Antibody Fv variants against a DUF4399 domain-containing protein

The target was a DUF4399 domain-containing protein: MKTFMSRAALAGLMLGASMLASAADIPRTKAPEGASVFIVTPVNGDTVAKTFKVKFGVSDISLAPAGDQTPHTGHHHLLVDVDKLPAENMPIPADAQHIHFGKAQTETELTLAPGKHTLQLELGDKNHVPFDPPIVSEKITITVK

The starting Fv, numbered sequentially along each chain: VH: QVQLQESGPGLVKPSETLSLTCTVSGFSLSTYSIHWVRQAPGKGLEWLGVISGTGVKFYNTPFTSRLTISVDTSKNQFSLKLSSVTAADTAVYYCARDNPWYLDHWGQGTLVTVSS VL: EIVLTQSPDFQSVTPKEKVTITCRASQSLDIFLHWYQQKPDQSPKLLIKHVSTLESGIPSRFSGSGSGTDFTLTINSLEAEDAATYYCQQNFEFPLTFGQGTKLEIK

A model of the two together, with the target as the first chain:
């Protein structure tokens, strides 16, 4: 039995007992055909101020708040200085380098230390889990003054 | 052994800049972020902001014009500067480690009094 | 920003009683709700992460439950050393926010 604990799904391991579900992790939502996500601004190679706007775009998928049951929808997660994509069978992390936009936001301001940084988008489904296959943008590199 | 320790002056005059340092040890700055949280005497906890080891920053909205948080990974140090302080900025200031999802280790805190 | 409202603000309690503290969020948090204990003149200490998972070293008399917007911290048999202020905290989105605190005192 392979025990796998998710932040979004607590299958009855615990504590008292017992537990818990299957070798299958959190169910993943199938990506709509042709769905994509991209960073509108900045673009790869840009030089930006310490505080700047990032604008997000999607194609062939719609945005909805986290937890919304509408089919074929997702919401943005912005990955900042993240080398390896998050695990596909767990919720995308929520921290300073994995920024969650659970109200279906399409832009944000970032403040970064001077130097080079990377940005990449990944869509999460209603349970913050990557789609199957993952819907991710190209990783861009920017220079912060 | 995870350790965080705040340091800085205990007394700051109004309109001046409050400067604090958090020195850390026992963990990798490439993995963990540091948060600053303060607590006015007799009051609750107030989140000020966070910085990752690569310099990704977020500030709480009321502080965006006065707060600067920075990191020096070569010295295992995080810094906080809060400009134009008033008596309302009197508090115990904590640094705390983000275990990506929650604050699992806290410094001892340092009291800063803003007094004219 | 997400507002966390705790109840009660203050409770005077007798040892060995069951104590329940609630935290209500202004929007759904999923699993992104955590609990801290702060004893007088001490730093906060993480008690419970992700709603219900006890941090290592925390006595089993502490438990957490809830979902969506409504969360509960329970102390099943209060000890004198549990006199402290308890805070809930969310990291669903920035800015991170704390509840206003619930102070427990021993009768």
């Amino acid at each position: 039995m392979k025990t796998f604990m998710s932040r979004a799904a607590l299958a009855g391991l615990m504590l008292g007992a017992s537990m818990l579900a299957s070798a299958a992790d959190i169910p993943r939502t199938k990506a709509p055909e042709g769905a994509s996500v991209f960073i509108v601004t900045p673009v790869n190679g840009d030089t930006v101020a310490k505080t700047f706007k990032v604008k997000f775009g999607v194609s062939d998928i719609s945005l909805a708040p986290a937890g919304d049951q509408t089919p074929h929808t997702g919401h943005h997660h912005l990955l900042v200085d993240v080398d390896k994509l998050p695990a596909e069978n767990m919720p995308i992390p929520a921290d300073a380098q994995h920024i969650h936009f659970g109200k279906a936001q399409t832009e944000t301001e970032l403040t970064l230390a001077p130097g080079k940084h990377t940005l990449q988008l990944e869509l999460g489904d209603k349970n913050h889990v990557p789609f199957d296959p993952p819907i991710v943008s190209e990783k861009i590199t920017i220079t912060v003054k | 052994q995870v350790q965080l320790q705040e340091s800085g002056p205990g007394l700051v005059k109004p309109s001046e800049t409050l400067s604090l340092t958090c020195t850390v040890s026992g963990f990798s700055l490439s993995t963990y972020s540091i948060h600053w949280v303060r607590q006015a005497p007799g009051k609750g906890l107030e989140w000020l902001g966070v910085i990752s080891g690569t310099g990704v920053k977020f500030y709480n909205t009321p502080f965006t014009s006065r707060l600067t948080i920075s990191v020096d990974t070569s010295k295992n140090q995080f810094s906080l500067k809060l400009s134009s302080v008033t008596a309302a900025d009197t508090a115990v200031y904590y640094c705390a480690r983000d275990n990506p999802w929650y604050l699992d280790h806290w410094g001892q805190g340092t009291l800063v009094t803003v007094s004219s | 920003e997400i507002v966390l409202t705790q109840s009660p603000d203050f409770q005077s309690v007798t040892p060995k009683e069951k104590v329940t503290i609630t935290c209500r969020a202004s929007q759904s948090l999923d699993i992104f709700l955590h609990w801290y204990q702060q004893k007088p003149d001490q730093s906060p200490k993480l008690l419970i992460k992700h709603v219900s998972t006890l941090e290592s070293g925390i006595p089993s008399r502490f438990s957490g439950s809830g979902s969506g917007t409504d969360f509960t911290l329970t102390i099943n048999s209060l000890e004198a050393e549990d006199a402290a202020t308890y805070y809930c905290q969310q990291n669903f989105e920035f800015p991170l926010t704390f509840g206003q605190g619930t102070k427990l005192e021993i009768k």

All structures and binding outcomes here were computed rather than measured.

The first design carried light F32P, and with that substitution included, the binder was predicted to underperform the starting sequence. Light F32, in CDR-L1, had rested against target A94 and H128. With proline there, the complex could not be modelled reliably, so the loss of the aromatic ring and the added backbone constraint were only possible explanations.

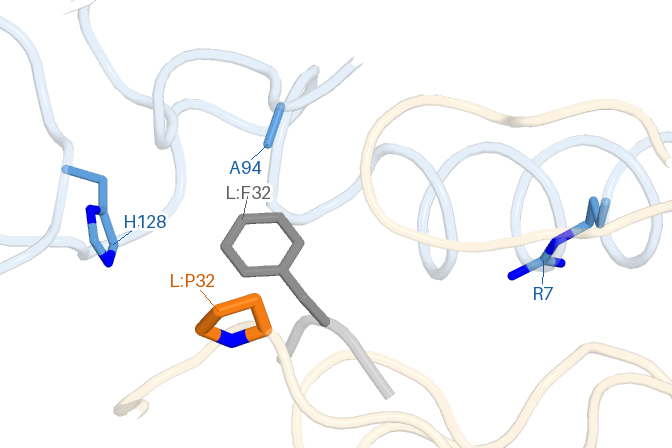
Light F32P is shown with target R7, A94 and H128, with the old side chain in gray, the new one in orange and the target residues in blue. Throughout, dashed lines are the polar contacts of just the one model drawn; the discussion ignores those that don't recur across predictions.

Against this target, the heavy P100H variant was a far better predicted binder than the parent sequence. The proline in CDR-H3 had only grazed target A94 and D95. Histidine formed a backbone-to-backbone hydrogen bond with A94 and a hydrogen bond to D95, while light I31 gained contact with target H128. Proline lacks an amide hydrogen and restricts the main chain, so replacing it probably freed the loop to pair with the target backbone. This design became the parent sequence.

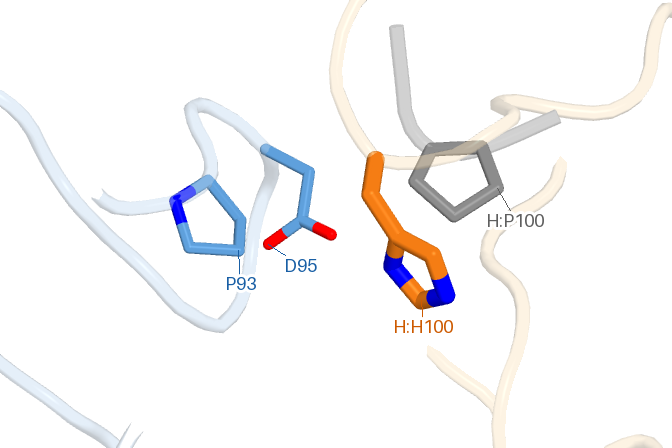
Heavy P100H is shown with target P93 and D95.

What heavy V56E did to predicted binding was weaken it sharply. The valine in CDR-H2 had nestled against target V80 and L112, and the glutamate variant yielded no trustworthy placement. A likely cause was the cost of taking a carboxylate out of water and setting it against those aliphatic side chains.

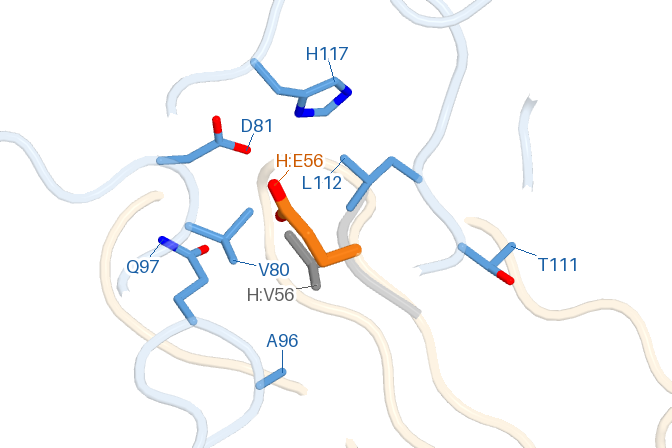
Heavy V56E is laid onto the parent's pose, with target residues including V80, D81 and L112.

According to the structural model, light F32D greatly decreased binding to the target. In this parent sequence, the phenylalanine lay against target A94, H100 and H128, whereas aspartate kept no consistent contact. The binder shifted, bringing heavy F58 onto target A96 and heavy W101 onto target D95 and A96, but losing the backbone bond between heavy H100 and target A94. This suggested that the light-chain ring helped hold the heavy chain in position too.

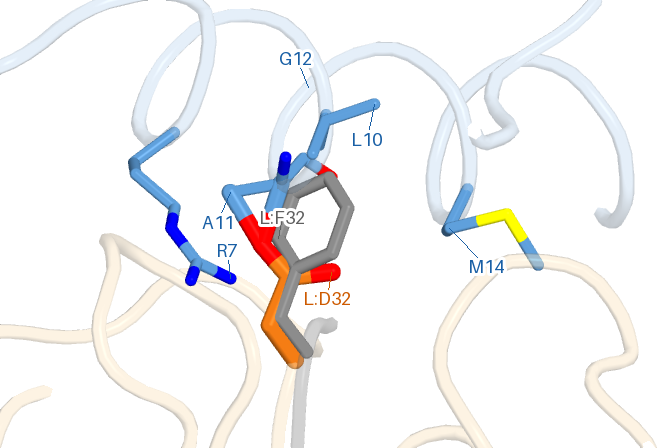
Light F32D is shown with target R7, L10, A11, G12 and M14, with the old binder laid onto the new pose.

As long as heavy S52Y + heavy K57S + light F92H were included, the binder was expected to fall far short of the parent sequence. It adopted a different pose. Heavy Y52 exchanged the serine's hydrogen bond to target Q97 for packing against target D95, A96 and I99, and heavy S57 lost the backbone bond to target T111. Light F92 had engaged target H100, G102 and K103, but the histidine bonded to target N127 and H128 instead. The new contacts evidently did not compensate, though no single substitution could be blamed.

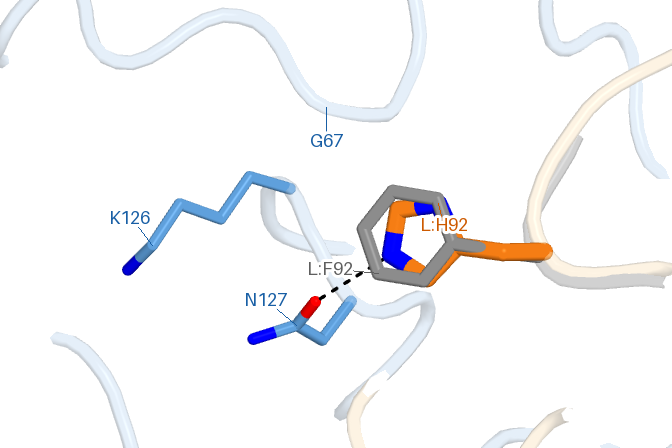
Light F92H is shown with target G67, K126 and N127, with the old binder laid onto the new pose.

The heavy K57N variant was modelled as about as good a binder as the parent sequence. Lysine and asparagine made the same main-chain hydrogen bond from CDR-H2 to target T111, a strand residue. Because that bond used no side-chain atoms, the length and charge of the lysine appeared dispensable. The substitution was not carried forward.

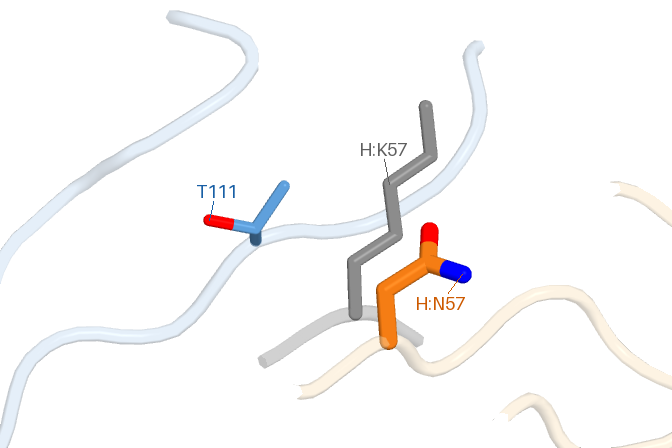
Heavy K57N is shown with target T111.

The computed effect of heavy S33Y was to weaken binding severely. The serine in CDR-H1 had made only glancing contact with target A96, and the tyrosine variant could not be placed with confidence. There may have been too little room for a large ring, but no reliable contacts were available to confirm that.

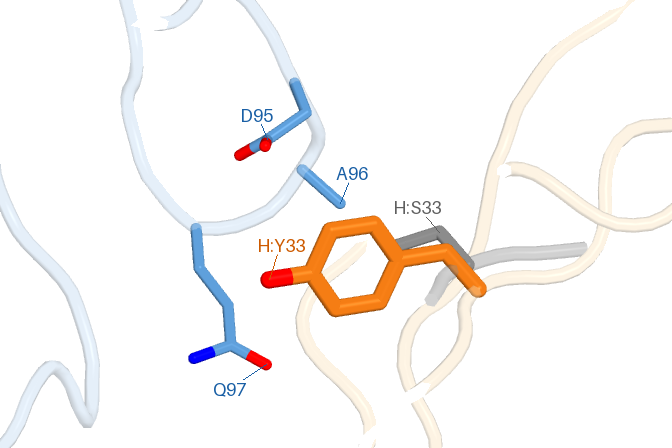
Heavy S33Y is shown with target D95, A96 and Q97.

In the model, light F32L decreased binding by a wide margin. Where phenylalanine had covered target A94, H100 and H128, leucine merely brushed target H100, and neighbouring light I31 lost its contact with target H128. Hydrophobicity alone therefore seemed insufficient. A flat phenyl ring probably fitted against the target histidines better than a branched aliphatic group could.

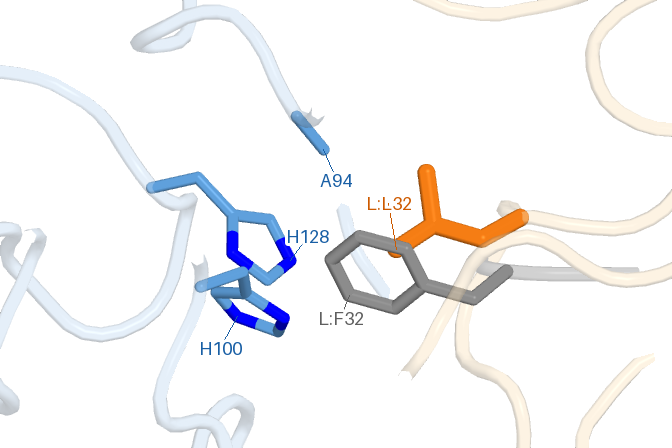
Light F32L is shown with target A94, H100 and H128.

With light F94L included, the binder was predicted to do far worse than the parent sequence. The CDR-L3 phenylalanine had leaned on target D95 and A96, while leucine found no lasting contact. The pose shifted, and although heavy F58 reached target L110, both heavy H100's backbone bond and light F32's packing with target A94 disappeared. The ring apparently helped seat this target loop between the heavy and light chains.

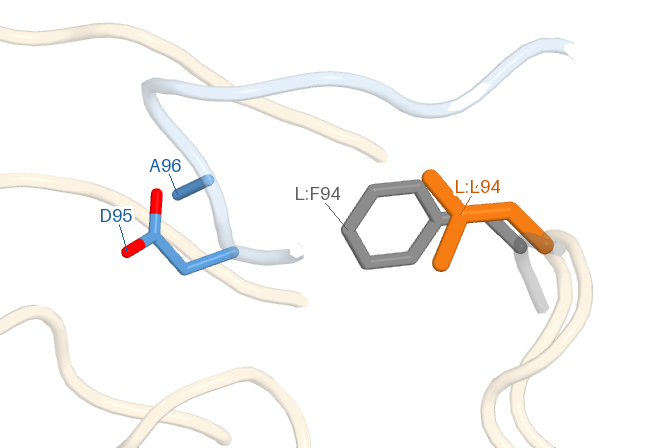
Light F94L is shown with target D95 and A96.

The heavy G55A + light F32L + light S52H variant was a much worse predicted binder than the parent sequence. Heavy A55 lost the backbone hydrogen bond that glycine had made with target A113, and the nearby bond between heavy K57 and target T111 also went, perhaps because CDR-H2 needed a conformation easiest for glycine. Light L32 only skimmed target H100 and H128, and light H52 in CDR-L2 gave up a faint contact with target L13. Since light F32L had been very costly alone, the cost of the other substitutions remained uncertain.

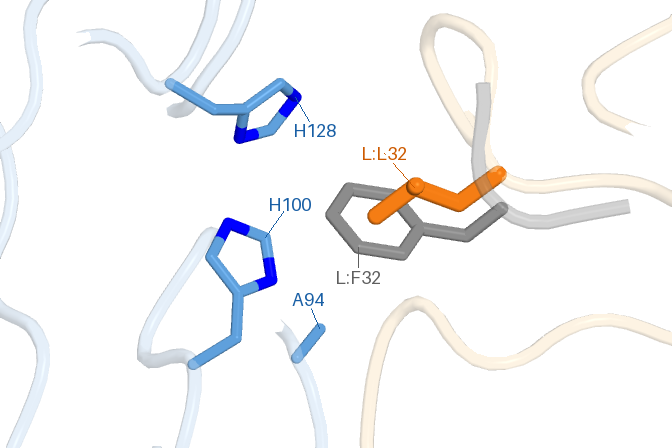
Light F32L, as part of the combined design, is shown with target A94, H100 and H128.

What heavy H100L did to modelled binding was weaken it. Leucine preserved the backbone bond with target A94 and added packing against target P93, but could not reproduce the histidine's hydrogen bond to target D95. Beside that acidic residue, extra nonpolar contact seemed a poor exchange for a polar partner.

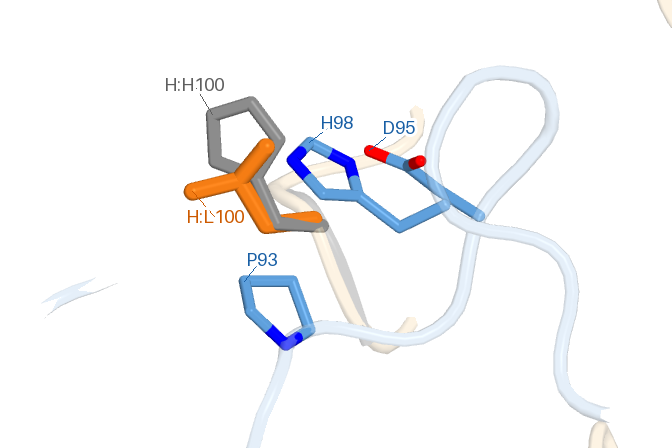
Heavy H100L is shown with target P93, D95 and H98.

According to the prediction, heavy H100F decreased binding to the target. Like leucine, phenylalanine met target P93 and kept the backbone bond with target A94 while losing the hydrogen bond to target D95. Its ring did not make up the difference, which pointed to polarity, more than aromatic shape, as histidine's advantage.

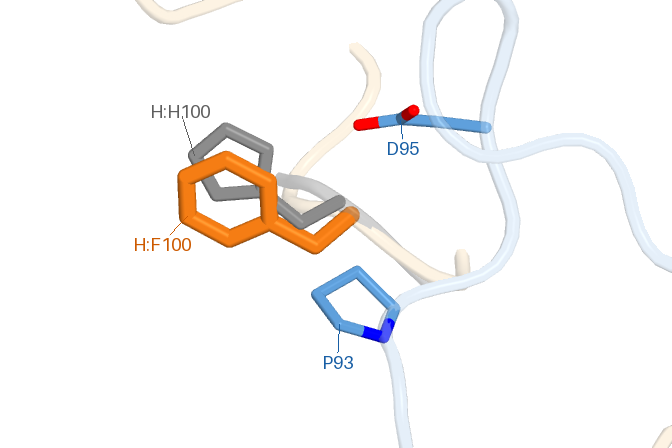
Heavy H100F is shown with target P93 and D95.

As long as it carried heavy S30N + light F92D + light E93D, the binder was expected to trail the parent sequence badly. Heavy position 30 stayed in marginal contact with target Q97. In CDR-L3, light D92 lost the backbone hydrogen bond to target H100 and the ring's packing across target H100, G102 and K103. Light D93 kept its negative charge but lost the salt bridge to target K103, plausibly because aspartate has a shorter reach. The contacts implicated the light-chain substitutions, although neither was tested alone.

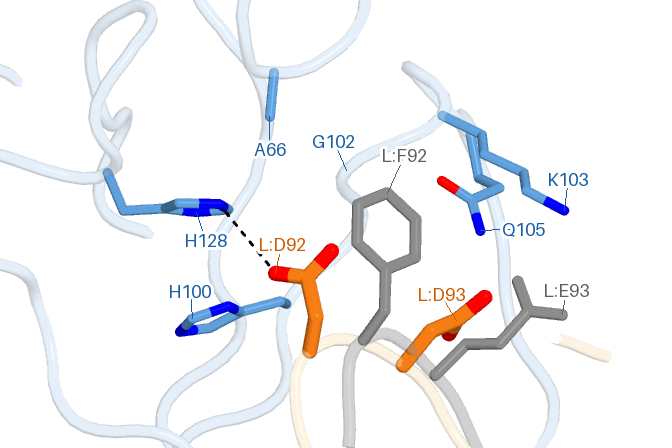
Light F92D + light E93D are shown with target A66, H100, G102, K103, Q105 and H128.

For this target, the light L96W variant was a better predicted binder than the parent sequence. The CDR-L3 leucine had made no persistent contact, and tryptophan only just reached target A94. So faint a contact did not explain the gain. The pose shifted, so the larger side chain may have acted indirectly, by altering how the surrounding loops sat. This design became the parent sequence, with heavy H100 retained.

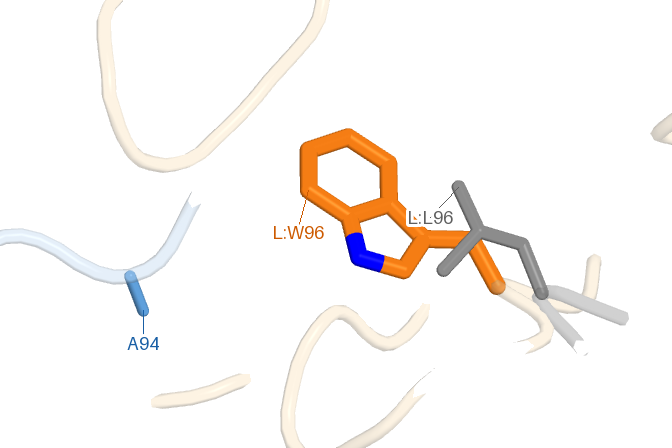
Light L96W is shown with target A94.

What heavy Y32N + heavy K57I + heavy H100K did to predicted binding was strengthen it. Heavy N32 came within light reach of target Q97, and heavy I57 kept the backbone bond and packing with target T111. Heavy K100 retained the contact with target P93 and the backbone bond with target A94, but lost the hydrogen bond to target D95. That bond was thus not essential, and a positive charge may have suited the acidic surroundings anyway. As the pose shifted, target Q97 lost its hydrogen bond from heavy S52 and gained one with the backbone of heavy S30. No substitution could be credited individually, and all three passed into the parent sequence.

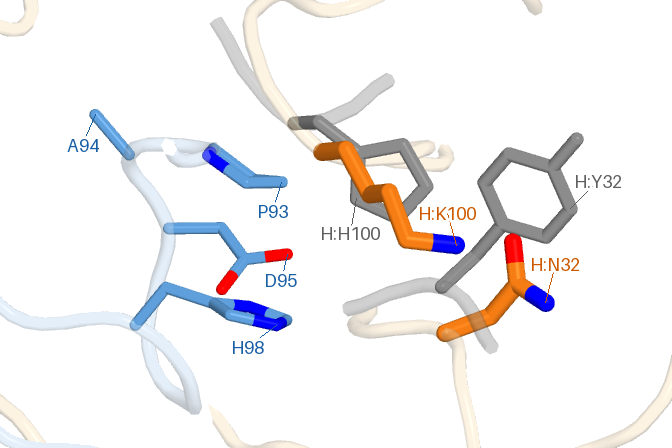
Heavy H100K + heavy Y32N are shown with target P93, A94, D95 and H98.

According to the structural model, heavy V50F greatly decreased binding. Both valine and phenylalanine contacted target A96 from CDR-H2, but the neighbouring contacts changed. Heavy V56 came off target A96, heavy F58 came off target I99, and heavy S30 lost its bond to target Q97. New contacts, including light F94 against target I99, apparently did not compensate. The ring probably crowded a site that valine already filled.

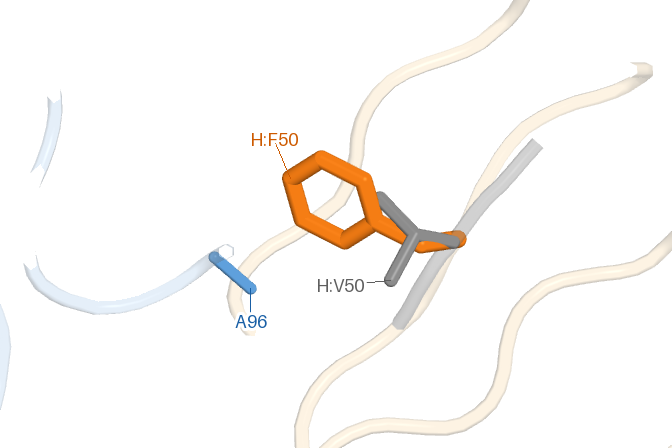
Heavy V50F is shown with target A96.

With heavy W101P + light F32W + light N91S included, the binder was predicted to underperform the parent sequence. Heavy W101 had spanned target P91, I92, P93 and A94, of which proline reached only A94. Light W32 hydrogen-bonded to target H128 but no longer covered target A94 or H100, and light S91 lost the asparagine's bond to the backbone of target A94. Heavy K100 gained a salt bridge with target D95 while losing its own backbone bond to A94. A looser hold on that target loop was a plausible cause, though the individual effects could not be separated.

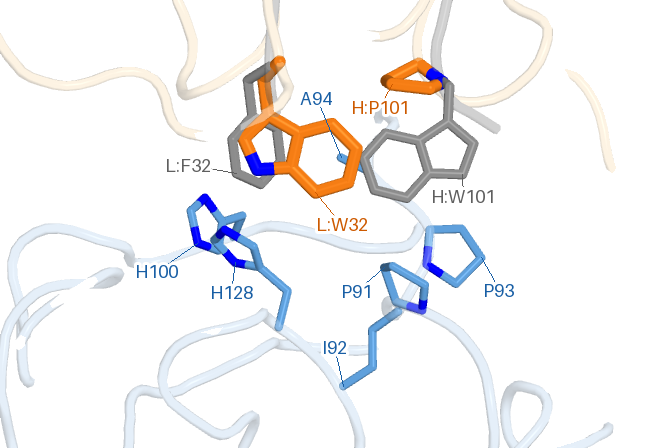
Light F32W + heavy W101P are shown with target P91, I92, P93, A94, H100 and H128.

The best design overall differed from the start by heavy Y32N + heavy K57I + heavy P100K + light L96W. It was predicted to bind far better than the starting Fv, and its interface was modelled with confidence.

Its sequence was: VH: QVQLQESGPGLVKPSETLSLTCTVSGFSLSTNSIHWVRQAPGKGLEWLGVISGTGVIFYNTPFTSRLTISVDTSKNQFSLKLSSVTAADTAVYYCARDNKWYLDHWGQGTLVTVSS VL: EIVLTQSPDFQSVTPKEKVTITCRASQSLDIFLHWYQQKPDQSPKLLIKHVSTLESGIPSRFSGSGSGTDFTLTINSLEAEDAATYYCQQNFEFPWTFGQGTKLEIK

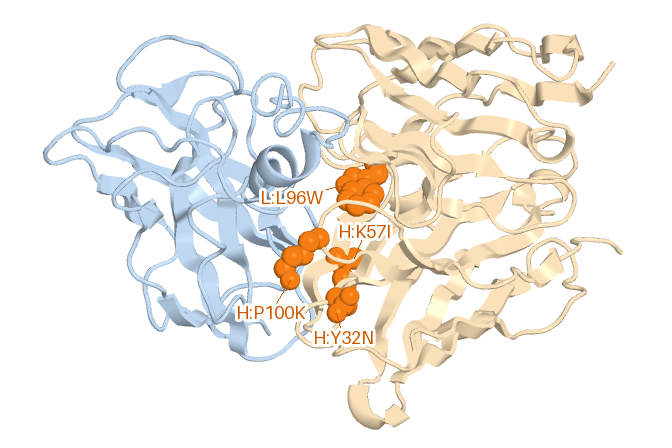
The whole complex is shown with the target in pale blue, the binder in pale orange and the side chains that differ from the start as orange spheres.

The predictions favored a binder that held the target loop from P91 to Q97 with both chains. Heavy position 100 did best with a backbone able to bond to target A94 and a polar or basic side chain: histidine, or lysine in the combination tested. Heavy W101 and light F94 supplied aromatic packing along this loop, light N91 bonded to its backbone, and tryptophan was preferred to leucine at light position 96. Around target H100, K103 and H128, the favored designs kept phenylalanine at light positions 32 and 92 and glutamate at light position 93, with the most direct evidence for light F32.

In CDR-H2, the predictions favored compact hydrophobic side chains, with heavy V50 against target A96 and heavy V56 against target V80 and L112. Heavy G55 and heavy position 57 paired with the target backbone at A113 and T111, and position 57 accepted varied side chains. The changes to avoid, on these predictions, were large rings at heavy positions 33 and 50, a negative charge at heavy position 56, proline or purely hydrophobic side chains at heavy position 100, and loss of the phenyl rings at light positions 32 and 94, even to leucine.